The starting design is a 63-residue minibinder that finds no well-defined position on its target, a NadR/Ttd14 AAA domain-containing protein. All structures and binding effects described here are inferred by computation, not observed in experiments.

Target sequence: MLNKSPKRIVIIGSAGVGKTTLLNNLKKKIDLKTIPETAREICNQSGYKSIYEIKDPDKFRFLVLNEQIKFEEKYKEFLSDRSTIDCWVHWVRWSWNIKRTFESENYFKLAYAQALKYSDIIYIPRMFKSKDDGFRWSDEDYQRQVDRLFREILLEWELTKRTFIVESKNLKDRVKEVMKYLKSY

Starting binder: DNEEIRDFVFFLMDIVFDYLDNPDDSDEEDEELAKEAFEIIEEILFRYLPNSPFSKLLLRVLR

Folding the sequences together gives this model.
Amino acid sequence: MLNKSPKRIVIIGSAGVGKTTLLNNLKKKIDLKTIPETAREICNQSGYKSIYEIKDPDKFRFLVLNEQIKFEEKYKEFLSDRSTIDCWVHWVRWSWNIKRTFESENYFKLAYAQALKYSDIIYIPRMFKSKDDGFRWSDEDYQRQVDRLFREILLEWELTKRTFIVESKNLKDRVKEVMKYLKSY
Amino acid sequence: DNEEIRDFVFFLMDIVFDYLDNPDDSDEEDEELAKEAFEIIEEILFRYLPNSPFSKLLLRVLR
């Protein structure tokens, strides 16, 4: 009797926190269509060997956003590796262009509107401290900044009540936590 | 340039967030540094990105 909203479940977090591994294990236990990492799928379909072959990163980020929305609307119920929240976070961190604010406003509107449709947001926070020499930023510093943006955007978009924060570092415990959360409603 | 300004803002945000996340471990010098960093961020956002959703996000987070 509980048909209030479709199950639109997304796994979010900075690069390297284990989103894809968690999705691959959850899909064995949940009967939902899965959306793999859209950016990687576009690269594979286009014949690109890596993202470094992409000459216009902002155009690529729009393509990723539009393809993410397309699959979310096609499936209606799904389990996704990344989301339009990830899209906006990455736009804010890397696509910020003070000379072209109109494009950022359009990107935001599309990502935000779509994110409001998610039923459950599974957030994997970054769980270790950055350890650099302080002279120059490492990839870890960038991902720590990205992780901070996830937290702040979830608050700004008022999505925290739909967000389950993964606390365990161990995959088996993560799967248990998420399955318990999803069954509790 | 645009990337340098962006990365400078995120550098300053690290200073502000480190203070906000650890207020009990901070002294008056750390507090003053965080206030100065926030003021610079505010000036940059006001000058270059007024009223954008990007600016609204960052200013709200820092307040």

Each round mutates the parent sequence, meaning the best binder so far.

Round 1 introduces L45R in helix 2 and S52A in a loop, neither of which has assignable contacts yet. Together they are predicted to make the design bind better, and both are kept. Neither new residue touches the target steadily, so contacts do not explain the gain.

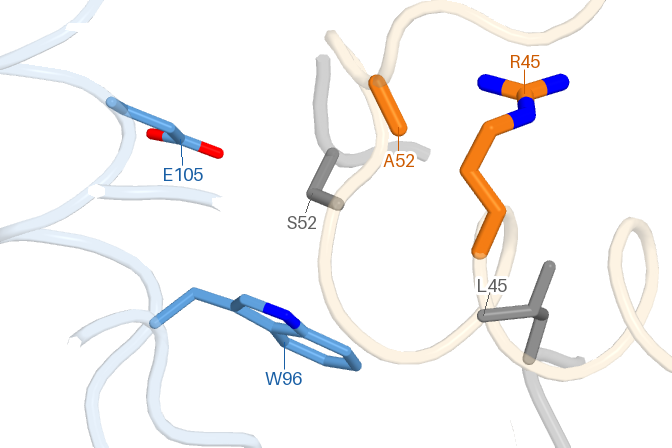
L45R and S52A with target W96 and E105; old side chains are gray, new ones orange and target residues blue. In every panel, a dashed line is a polar contact in that particular model; the text goes by what most predictions agree on, which may be fewer bonds.

In round 2, consider D7V, V9T and D14S in helix 1. D7 pairs with target R93, V9 rests on target W96, and D14 bonds to target R144, R148 and Q145. Predicted affinity is sharply lowered, and the parent stands. The variant has no reliable placement, perhaps because it loses two charges complementing the target's arginines.

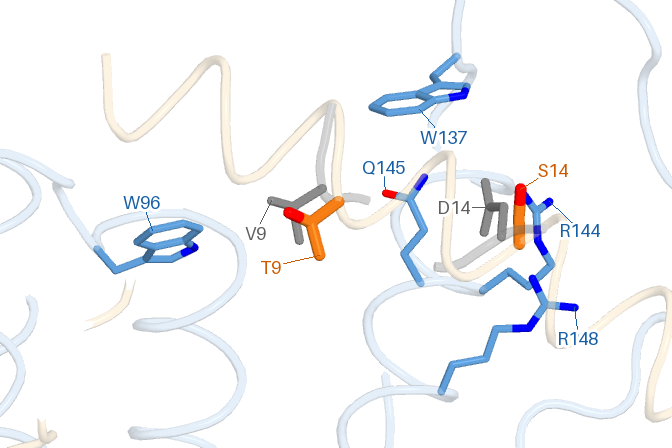
D14S and V9T overlaid on the parent pose, with target W96, W137, R144, Q145 and R148.

Round 3 combines R6P, Y48V and K56R, one per helix. R6 hydrogen-bonds to the target backbone around W94, Y48 touches target I98, and K56 pairs with target E158. Due to these mutations, the modelled interaction is reinforced, and all carry forward. P6 meets target W94 and W96, V48 lies along target W96 to I98, and R56 pairs with target E156. The latter two may offset the lost hydrogen bonds.

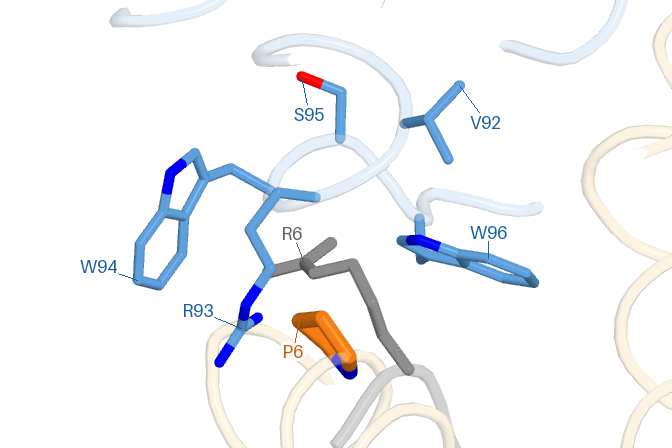
R6P with target residues V92 to W96.

Round 4 makes P6R and D14N, replacing the proline against target W94 and W96 and the aspartate bonded to target R144 and Q145. Predicted engagement intensifies, giving a new parent sequence. R6 adds packing against target R93 despite their like charges, while N14 only grazes target W137 and Q145. Removing a proline may steady helix 1, though neither mutation is tested alone.

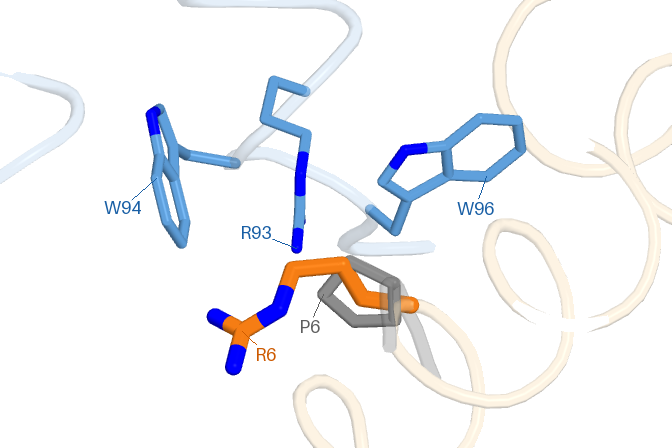
P6R with target R93, W94 and W96.

Round 5 tries D27S, I41V and V48Y. Of the old residues, only V48 consistently touches the target, at W96 and I98. The resulting binder is expected to grip far less firmly and is discarded. No dependable pose remains to show why.

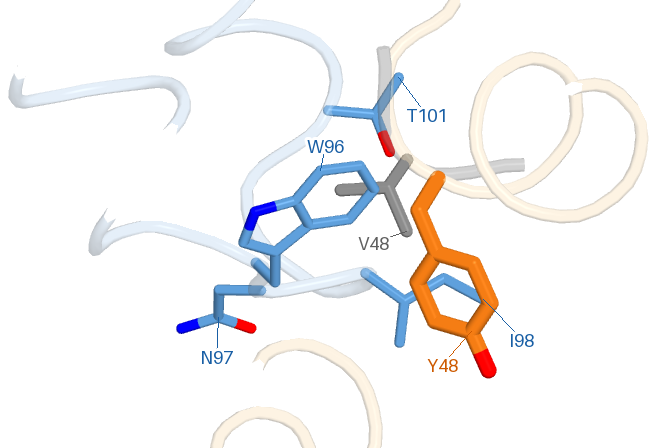
V48Y overlaid on the parent pose, with target W96, N97, I98 and T101.

Round 6 pairs V48Y, at that same target loop, with E42K, at a helix 2 position lacking stable contacts. The pair makes the computed binding worse and is dropped. Y48 touches target W96, N97 and I98, but binder I44 and R47 lose contacts, suggesting that the larger ring displaces its neighbours.

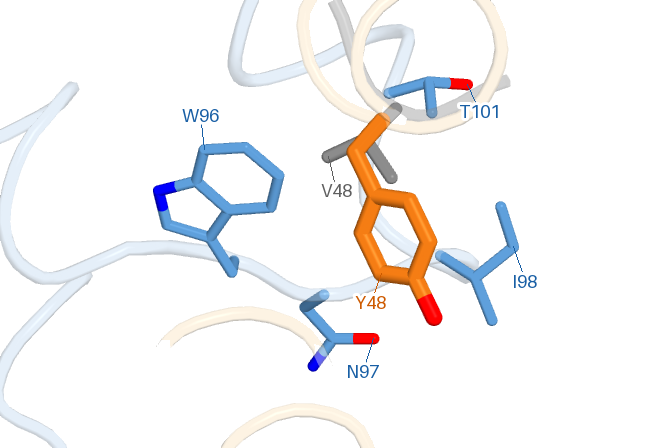
V48Y with target W96, N97, I98 and T101.

For round 7, consider D7M and P53K. D7 now leans on target W137, and P53 in helix 3 brushes target E156. Predicted affinity falls steeply, so neither is kept. The binder loses its defined position, possibly because added net positive charge suits this arginine-rich site poorly.

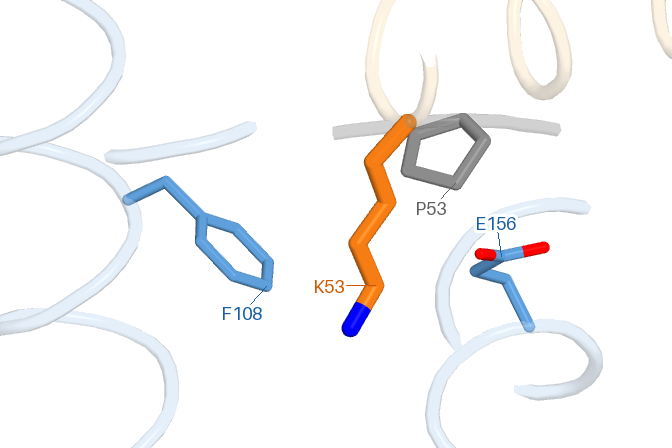
P53K with target F108 and E156.

Round 8 brings D7V, beside target W137, and L57R, where the helix 3 leucine lies against target E152. The modelled interaction is severely undermined, and the parent remains. No convincing pose emerges. Losing D7 may again matter, or arginine may fit poorly where leucine packed.

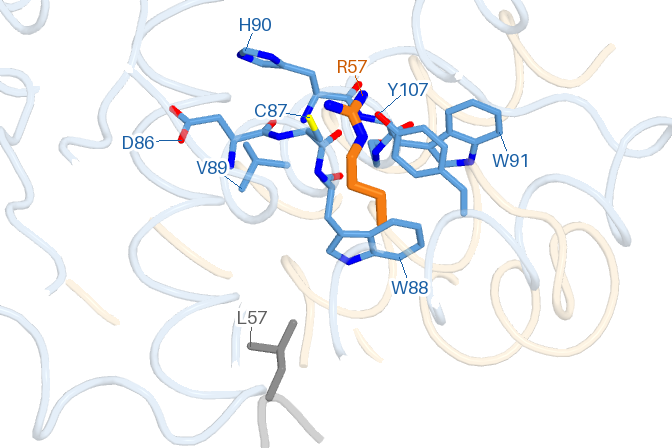
L57R overlaid on the parent pose, with target D86 to V92 and Y107.

Round 9 makes D1S, R45L and F46N. Only R45 has a persistent partner, target W96. Predicted engagement intensifies, and all three enter the parent sequence. The binder shifts: L45 rests on target W96, while binder N2 and R6 gain hydrogen bonds to the target backbone. Leucine plausibly suits the nonpolar ring, though the other mutations may contribute without touching the target.

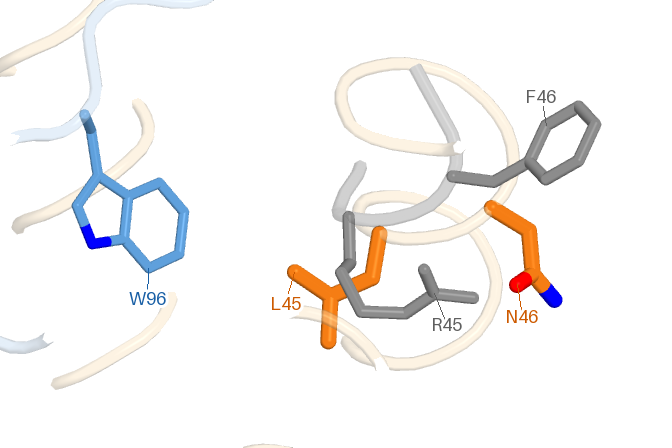
R45L and F46N with target W96, the old binder overlaid on the new pose.

Round 10 enlarges two residues through F10W and L57Y. F10 contacts target R93, W96 and Q145, and L57 now nestles among target V92, L149, E152 and I153. This yields a binder predicted to grip much less firmly, which is set aside. W10 additionally reaches target L149, while Y57 turns toward target W88, F108 and W157. The rings may be too bulky for the original niches.

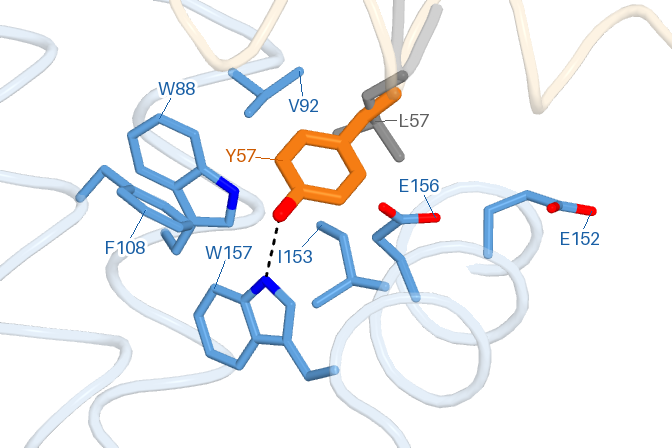
L57Y with target W88, V92, F108, E152, I153, E156 and W157.

Round 11 tests R60K alone, where the helix 3 arginine lies against target E152. It makes little difference to predicted binding, so R60 stays. K60 keeps that contact and adds a salt bridge to target E156, suggesting that either positive side chain serves this acidic patch.

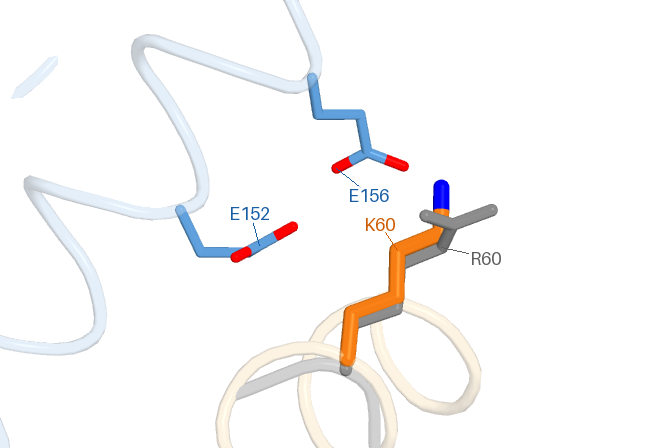
R60K with target E152 and E156.

In round 12, consider D18L and L49F. D18 in helix 1 forms a salt bridge with target R144, and loop residue L49 touches target W96 and I98. Computed affinity is greatly lowered, and both are rejected. F49 keeps those partners and adds target T101, but L18 scarcely reaches the arginine. The lost charge pair is the likelier cause.

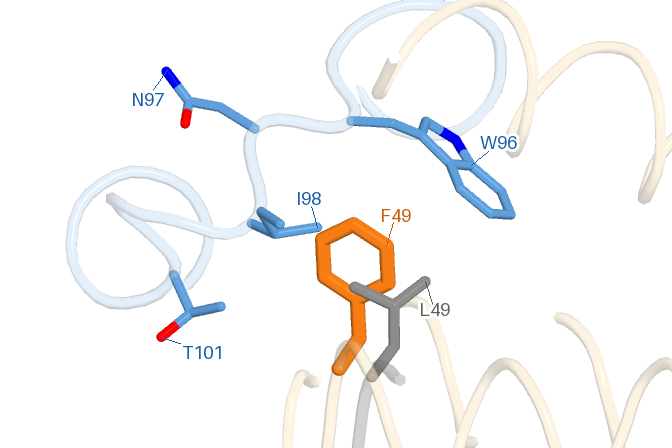
L49F with target W96, N97, I98 and T101.

Round 13 combines R6F and D18E. R6 hydrogen-bonds to the backbone of target W94, and D18 pairs with target R144. Due to these mutations, the predicted interaction is badly undermined, and neither survives. The variant cannot be placed reliably. A phenylalanine side chain cannot donate that hydrogen bond, and the longer glutamate may misplace its charge.

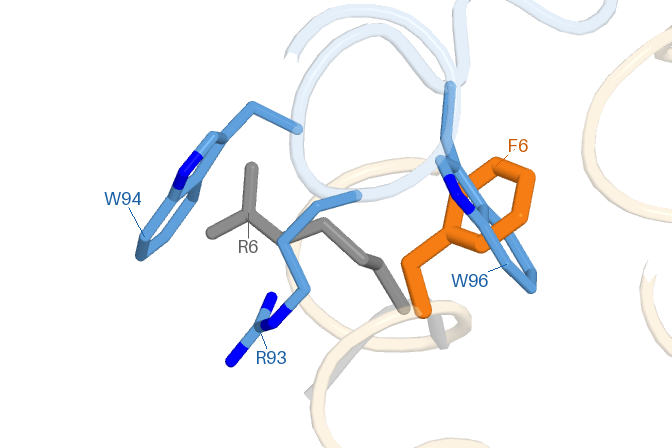
R6F overlaid on the parent pose, with target R93, W94 and W96.

Round 14 makes F17I and D21L in helix 1. F17 lies across target R144, Q145 and R148, while D21 forms salt bridges with target R126, R144 and R148. Modelled engagement wanes drastically, leaving the parent in place. No clear pose persists, probably because these arginines favor a flat ring and a negative charge over aliphatic groups.

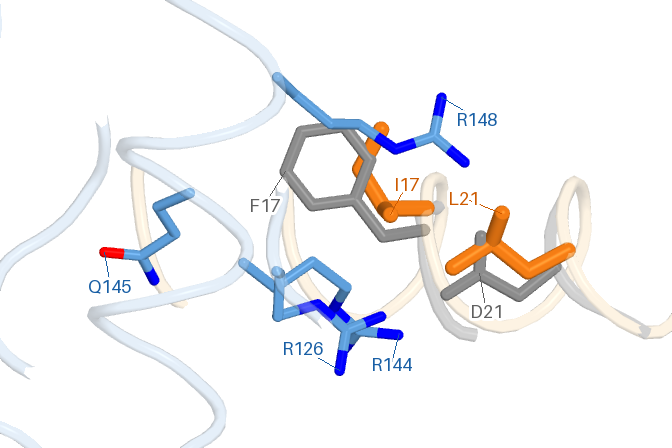
F17I and D21L overlaid on the parent pose, with target R126, R144, Q145 and R148.

Round 15 tests F54M alone, where the helix 3 phenylalanine meets target W88, V92 and W96. It yields a binder expected to grip more firmly, which becomes the parent sequence. M54 keeps the same partners, while binder P53 moves from target S104 to F108. Flexible methionine may fit this hydrophobic patch better than a rigid ring.

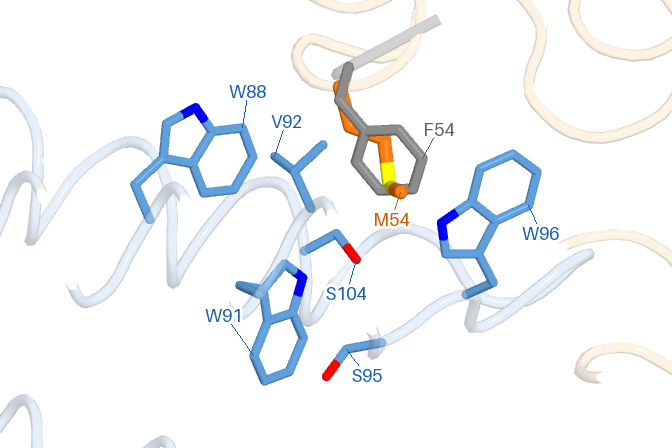
F54M with target W88, W91, V92, S95, W96 and S104.

Round 16 tries V48H, at a valine now touching only target I98. The design is predicted to bind about as well, and V48 is retained. H48 keeps the same contact, so this position seems to tolerate a small polar ring.

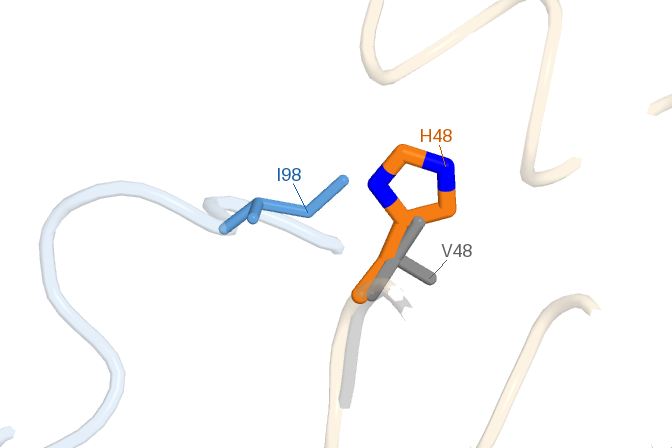
V48H with target I98.

In round 17, consider R6M, F10W and M54F. All three old residues touch target W96, and R6 also bonds to the backbone of target W94. Predicted affinity is far lower, and the variant is dropped. M6 loses that bond, W10 adds target L149, and F54 retains only target V92. Binder N2, I5 and V9 also lose interactions with target W96, so a loosened hold there is a plausible cause.

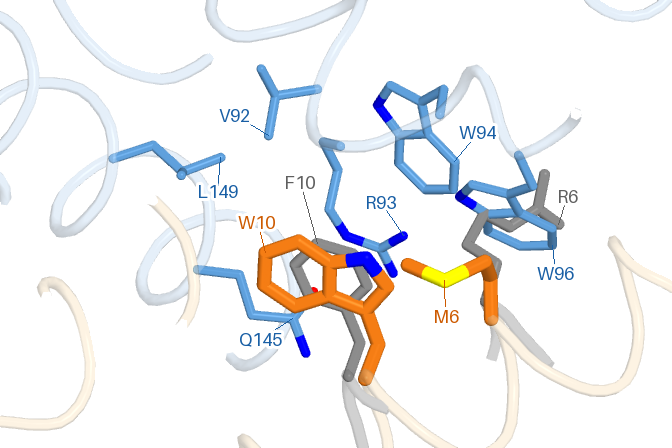
F10W and R6M with target V92, R93, W94, W96, Q145 and L149.

The best design comes from round 15 and is predicted to bind far better than the start, with a confidently modelled interface. It carries D1S, D14N, F46N, Y48V, S52A, F54M and K56R.

Final binder: SNEEIRDFVFFLMNIVFDYLDNPDDSDEEDEELAKEAFEIIEEILNRVLPNAPMSRLLLRVLR

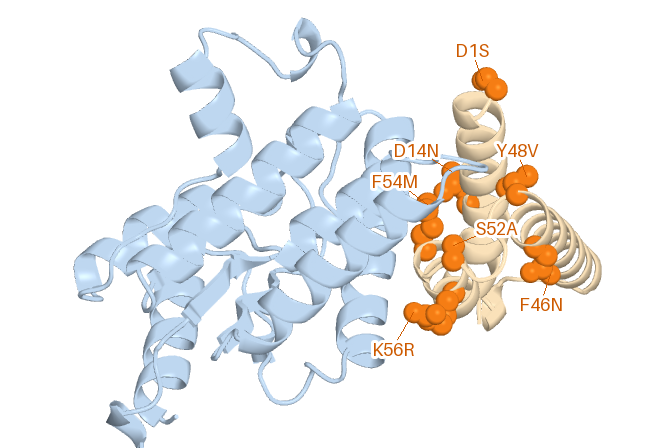
The final complex, with the target pale blue, the binder pale orange and side chains that differ from the start as orange spheres.

The predictions favor a binder that surrounds target W96 and its hydrophobic neighbours with nonpolar side chains, here I5, V9, F10, L45, L49, M54 and L58, while binder N2 and R6 hydrogen-bond to the nearby backbone. Methionine over phenylalanine at 54 is the only gain traced to a single mutation. Target R144 and R148 appear to want an aromatic ring at binder position 17 and aspartates at 18 and 21. Target E152 and E156 suit positive residues at binder positions 56 and 60, with leucine packed alongside at 57.

The predictions disfavor variants that replace binder D7, D18 or D21, or that carry tryptophan at 10, tyrosine at 48, or tyrosine or arginine at 57. Each of these was tried alongside other mutations, so its individual cost remains an inference.